# Designing a minibinder for an ABM domain-containing protein

Our target is an ABM domain-containing protein from Chloroflexota.

Target sequence: MYGTVAHFRVKPGHRDDLNTLIQEWNTERRPKIQGAVSGYLVNLDSDPQAMIMVGIFENKEVYQANADDPEQDAWFQRLMGHLEAEPEWHDGEFIAT

Starting binder: LSIDRARLEELLKKVPARARVFFLRIAEMIDDFQRGEDGGLSREERERELKKEIRKRMRRFRENVSQAQSEEVQQLFRVVERALA

The two are predicted to dock like this:
């Protein structure tokens, strides 16, 4: 499995909008993506504006194909509207332990 | 300190949004430097600090984002590196 763990900060007052966008991705985008496994959003206890997004795919090729999809680009541009800055991406292999 | 805008825009059409957003931010930082002048530091000091910040951002993106391995993104890195030379 391959994907990303992304750190970002949400604009004050935008948390509900961001949660809605993640739910929309899971209900509308994920079923269309062959090989998408899971998506999670972590609300960090340490900072109400700090969040971690986790996206998991069957392999690196599926992950990169989704990143090249114009529908994913459109969804990401909507996400950017709720963030204080671009996410810090941490792409890599997911290993069950 | 100037960036080849025509080449930048050509390459940005060929990359996914997260890479596009990253390099557009780099271009914005360069534009702001060229328009801005105040800050209490000399222009030479401000340019040196800007180059350091851009290089740090490029290193982190290269290390952590899988898209950084694509040919189009590598060409974007070269465009920025040439501007910093």
């Amino acid at each position: 499995m391959y994907g990303t763990v992304a750190h970002f900060r949400v604009k004050p007052g935008h948390r509900d909008d961001l949660n809605t966008l993640i739910q929309e991705w899971n209900t509308e985008r994920r079923p269309k993506i062959q090989g998408a496994v899971s998506g999670y959003l972590v609300n960090l206890d340490s900072d109400p504006q700090a969040m971690i997004m986790v996206g998991i795919f069957e392999n690196k090729e599926v992950y990169q194909a989704n990143a090249d999809d114009p529908e994913q680009d459109a969804w990401f541009q909507r996400l950017m509207g709720h963030l204080e800055a671009e996410p810090e991406w941490h792409d890599g292999e997911f290993i069950a332990t | 300190l100037s960036i080849d805008r025509a080449r930048l825009e050509e390459l940005l059409k060929k990359v996914p949004a997260r890479a596009r957003v990253f390099f557009l931010r780099i271009a914005e930082m360069i534009d702001d430097f060229q328009r801005g002048e105040d800050g209490g530091l000399s222009r030479e000091e401000r340019e040196r600090e800007l180059k350091k910040e851009i290089r740090k951002r490029m290193r982190r993106f290269r290390e952590n984002v899988s898209q950084a391995q694509s040919e189009e993104v590598q060409q974007l890195f070269r465009v920025v590196e040439r501007a910093l030379a």

Every structure and binding effect here is predicted by computation, not measured in a laboratory.

## F22T and S66D

We begin with binder F22, in helix 2, which grazes target E86, and the loop residue S66, which hydrogen-bonds to target D91. I'd call F22T with S66D a loser for predicted binding. No reliable bound arrangement emerges. Aspartate may repel D91, though we can't separate the two mutations.

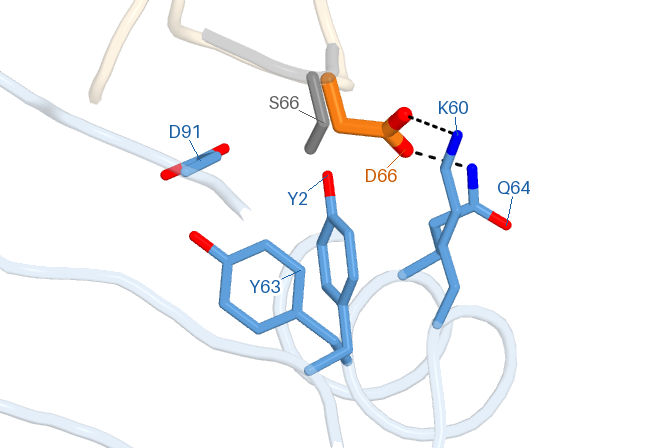
S66D near target Y63, Q64 and D91, with the old side chain gray, the new one orange and target residues blue. Each close-up shows one of several predicted models, with close polar atoms joined by dashes; only those that persist from model to model count as bonds in the text.

## A17T, R18M and Q69L

In helix 2, A17 rests against target D73 and F76, while R18 hydrogen-bonds to target Y63, lies against W89 and forms a salt bridge with D91. The binder's loop residue Q69 brushes target K60. This variant is predicted to bind less tightly than the running best, still our starting design. Its placement is uncertain. One suspect is methionine, which cannot replace arginine's charge.

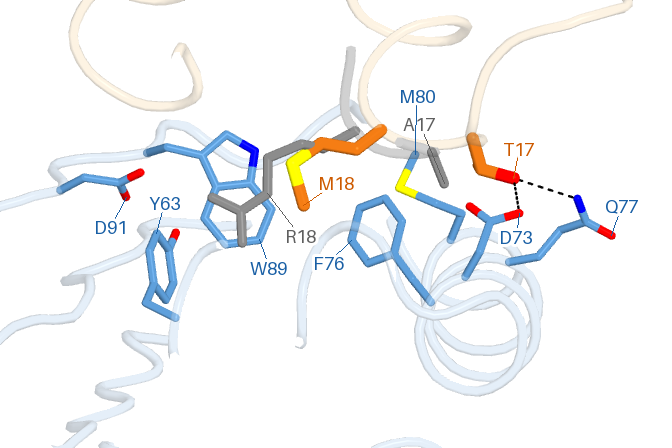
A17T and R18M beside target Y63, D73, F76, W89 and D91.

## P16K, V21S and N64W

The binder's loop residue P16 touches target A67 and D68, and V21, in helix 2, just reaches target F76, Q77, M80 and E86. In helix 3, N64 contacts target H90 and pairs backbones with D91. The way I see it, these mutations are a predicted loss. The model finds no convincing fit. Perhaps serine is too polar for F76 and M80, or tryptophan too bulky beside the strand.

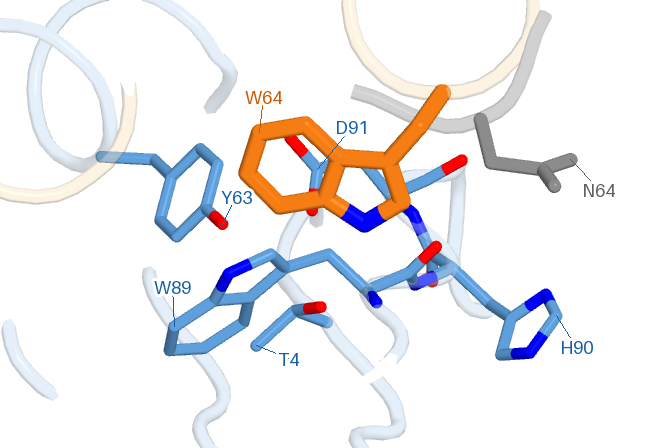
N64W, laid onto the earlier design's pose, near target W89, H90 and D91.

## P16A, A17R and R20F

Binder P16 meets target A67 and D68. A17 makes a backbone hydrogen bond to target D73, and R20, a turn along helix 2, forms a salt bridge with that same aspartate. What these mutations do to predicted binding is weaken it sharply. No dependable complex appears. Phenylalanine cannot keep the salt bridge, and arginine may crowd position 17.

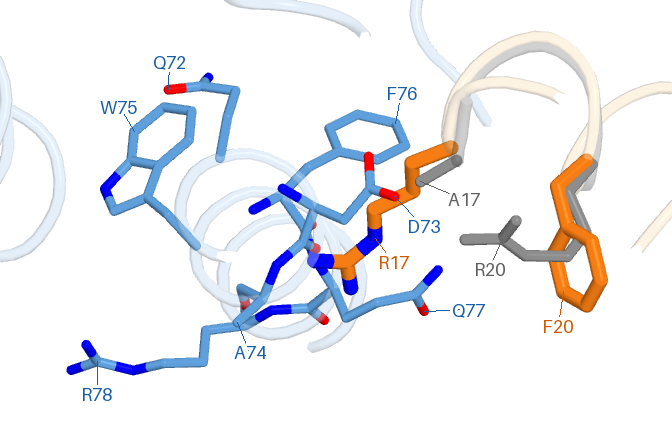
A17R and R20F, laid onto the earlier design's pose, beside target D73, F76 and Q77.

## P16N and V21I

Again we change P16, beside target A67 and D68, and V21, barely reaching target F76 and M80. Introducing P16N and V21I is expected to raise binding, so both go forward. N16 hydrogen-bonds to target D68 and the backbone of A67, offering donors that proline lacks. I21, one carbon larger, settles against the hydrophobic F76 and M80. Either could explain the gain.

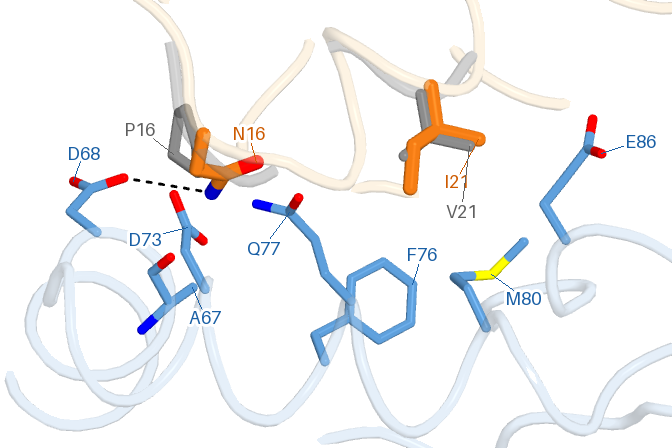
P16N and V21I with target A67, D68, F76 and M80.

## K56E and S70R

Neither K56, in binder helix 3, nor the loop residue S70 has a lasting target contact. I'd call this pair a loser in the predictions. The new residues make no lasting contact either, but the interface shifts. Binder S66 gains contacts with target Q64 and D68, while binder N64 loses its backbone bond to D91, N16 its bond to A67, and V65 its contact with W89. The effect seems indirect.

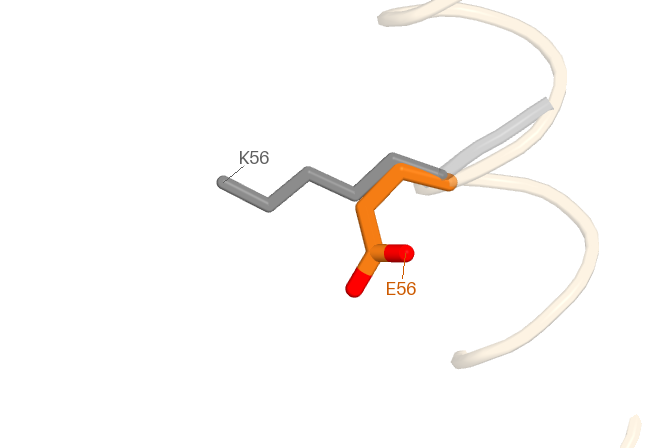
K56E, with the old binder laid onto the new pose and no target residue close enough to draw.

## N16P, L41E and N64G

Binder N16 hydrogen-bonds to target A67 and D68, N64 touches target H90, and the loop residue L41 has no regular partner. The model has this variant binding less tightly than the running best. Proline gives up both hydrogen bonds. G64 keeps the backbone bond to target D91 but loses H90, E41 finds no partner, and binder A17 slips off target F76. These lost contacts plausibly add up.

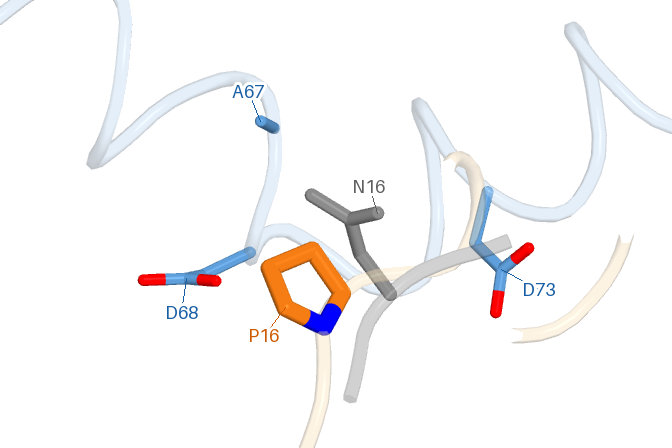
N16P near target A67, D68 and D73.

## L24Q, R60H and S70R

Now take L24 in helix 2, R60 in helix 3 and the loop's S70, none consistently touching the target. As I see it, this trio is a computed gain, and it becomes the running best. Q24 remains unengaged, H60 lies against target E88, and R70 forms a salt bridge with target D68. Both contacts may help. Notice that S70R made no such bridge alongside K56E, so its company seems to matter.

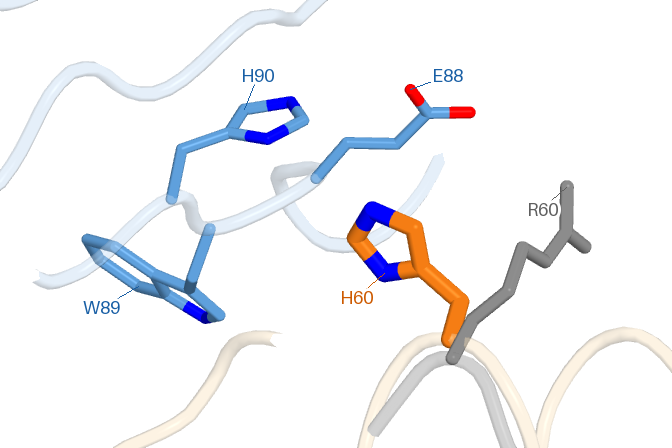
R60H beside target E88, W89 and H90.

## R18Y and N64A

Binder R18 engages target Y63, W89 and D91, and N64 shares a backbone hydrogen bond with D91. What this pair does to modelled binding is weaken it greatly. The binder has no trustworthy placement. Alanine could in principle keep a backbone bond, as glycine did, so I suspect the loss of arginine's charge and reach.

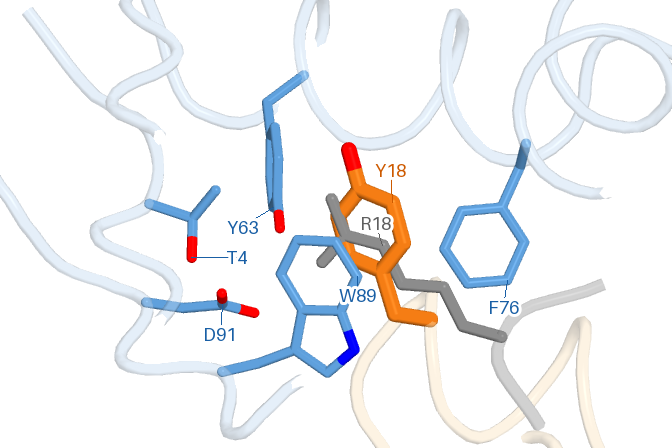
R18Y among target Y63, F76, W89 and D91.

## A17G, R25S and Q67F

In helix 2, A17 sits against target D73 and F76, and R25 skims target E86. The binder's loop residue Q67 skims target Q64. Introducing these mutations raises predicted binding, and we keep all three. G17 retains the backbone bond to D73, while S25 and F67 touch the target only lightly. Binder S66 gains a backbone bond to target Q64, though R18 stops lying against Y63. The contacts don't clearly explain the gain.

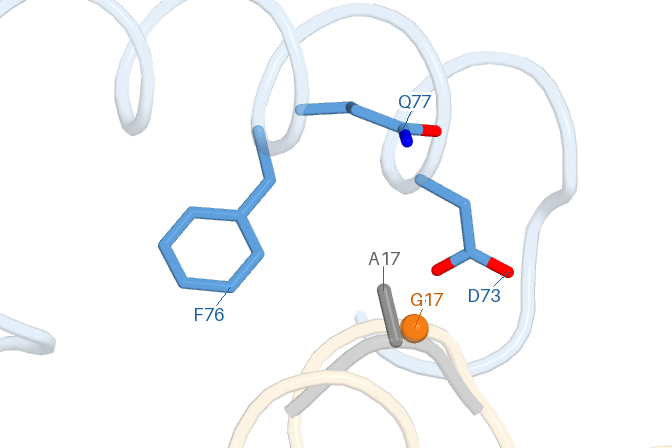
A17G beside target D73, F76 and Q77.

## S66H and F67H

In the binder's loop, S66 now touches target Y2 and hydrogen-bonds to Q64 and D91 through both backbone and side chain. Binder F67 grazes target Q64 and A67. I'd call the two histidines a heavy loser for predicted binding. Both contact target Q64, but H66 loses Y2, the side-chain bond to D91 and the backbone bond to Q64. A small hydroxyl probably suits this network better than a ring.

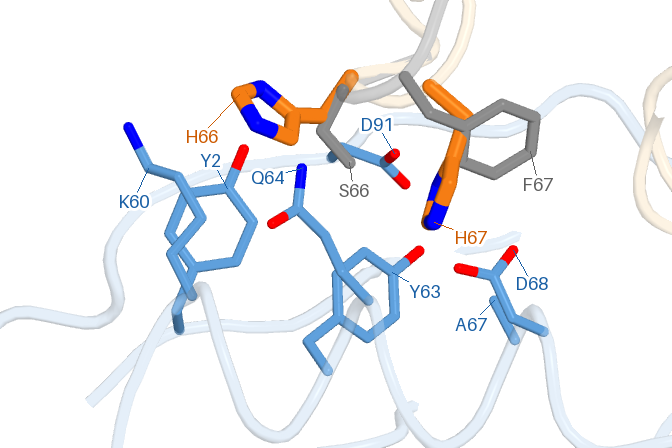
S66H and F67H near target Y2, Q64, A67 and D91.

## F22L and V65S

Binder F22 now lies against target E86, and the loop residue V65 against target W89. This variant is predicted to bind more tightly than the running best, and replaces it. L22 keeps the E86 contact, while S65 only brushes target D91. Elsewhere, binder R18 regains its packing against target Y63, R20 bridges to D73, and I21 reaches E86. Smaller side chains may let helix 2 seat better.

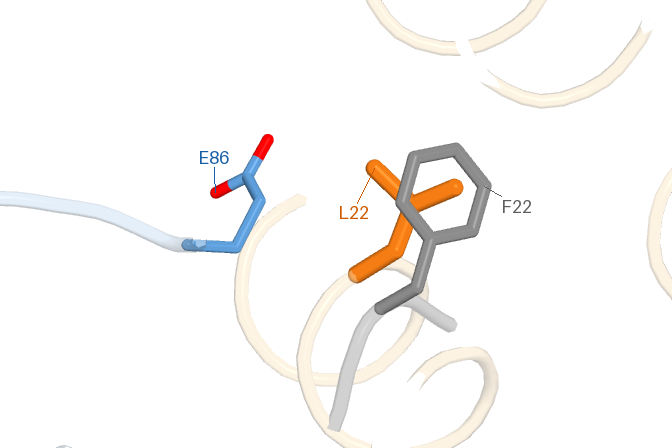
F22L next to target E86.

## G17A, R20Y and R57F

Binder G17 and R20 hold target D73 by a backbone bond and a salt bridge, and R57, in helix 3, bridges to target E86. To my eye, these mutations are a large predicted loss. A17 recovers its packing against D73 and F76, but Y20 merely grazes target Q77, F57 has no stable contact, and binder H60 leaves target H90. Alanine served in earlier running bests, so the two missing salt bridges are the likelier cause.

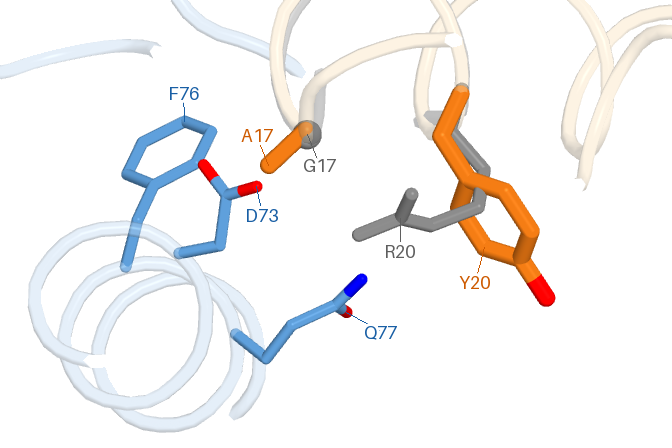
G17A and R20Y near target D73, F76 and Q77.

## R18W and R70Y

Here are two more binder salt bridges: R18, in helix 2, to target D91, and R70, in the loop, to target D68. What these aromatic replacements do to computed binding is weaken it. W18 still hydrogen-bonds to target Y63 and spreads across A67, Q72, F76 and W89. Y70 touches target Q64 and hydrogen-bonds to D68. Apparently the extra packing doesn't repay the lost charge pairs.

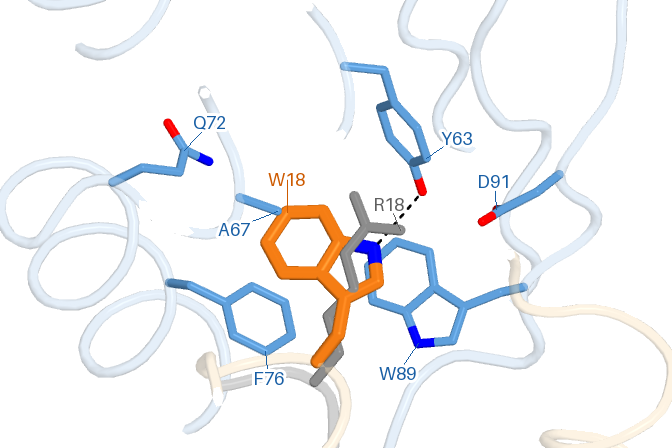
R18W among target Y63, A67, Q72, F76, W89 and D91.

## G17Y, L22E and R70M

Binder G17 bonds to target D73, L22 rests on target E86, and R70 pairs with target D68. Introducing these mutations is expected to lower binding substantially. Y17 contacts target A67, Q72, D73 and F76 but loses the backbone bond. E22 puts a negative charge beside E86, and M70 loses the salt bridge. Binder F61 also leaves target W89. Crowding, repulsion and the missing bridge could all contribute.

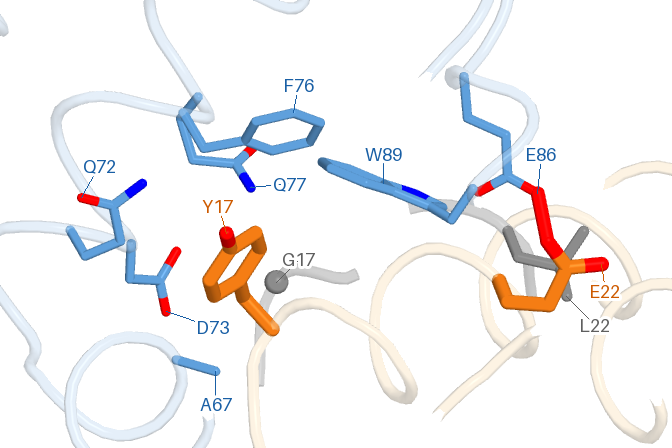
G17Y and L22E near target A67, Q72, D73, F76 and E86.

## N16W, R18I and N64K

Binder N16 hydrogen-bonds to target D68, R18 engages target Y63, W89 and D91, and N64 lies along target H90 and D91. I'd call this combination a major loser in the predictions. The model cannot settle on a complex. Isoleucine can't supply arginine's polar interactions, though either companion mutation may also hurt.

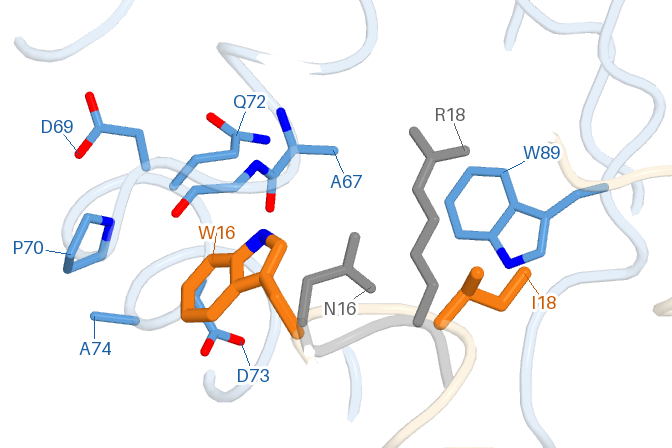
R18I and N16W, laid onto the earlier design's pose, near target A67, D68, D73 and W89.

## What this target wants

The best design overall carries P16N, A17G, V21I, F22L, L24Q, R25S, R60H, V65S, Q67F and S70R. Its predicted binding is far better than the start's, with a confidently modelled interface.

Final binder: LSIDRARLEELLKKVNGRARILFQSIAEMIDDFQRGEDGGLSREERERELKKEIRKRMRHFRENSSFAQREEVQQLFRVVERALA

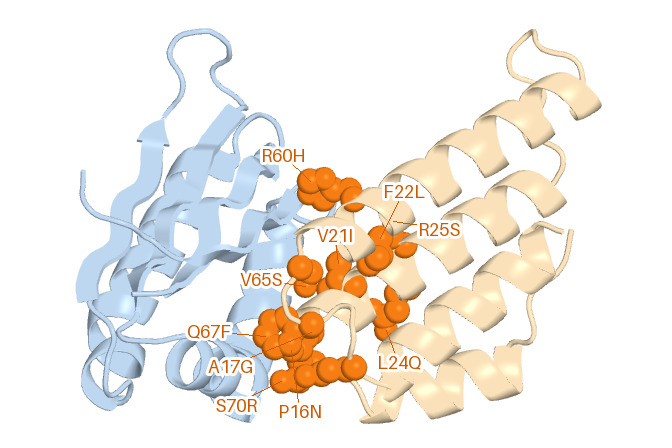
The whole final complex, target pale blue and binder pale orange, with side chains that differ from the start as orange spheres.

Since mutations always came in groups, individual credit remains an inference. Above all, the predictions favor arginines facing the target's acids: binder R18 to D91, R20 to D73, R57 to E86 and R70 to D68. R18 also engages target Y63 and W89, and every design replacing it fares worse.

They favor small or polar residues where hydrogen bonds form: binder N16 to target D68, G17 (or alanine) to D73, N64's backbone to D91, and S66 to Q64 and D91. For packing, they favor binder I21 on target F76 and M80, L22 on E86, H60 on E88 and H90, F61 on W89, and F67 on Q64 and A67.

The predictions argue against acidic residues beside target E86 or D91, bulky side chains at binder positions 17 and 66, and trading a salt bridge for aromatic packing.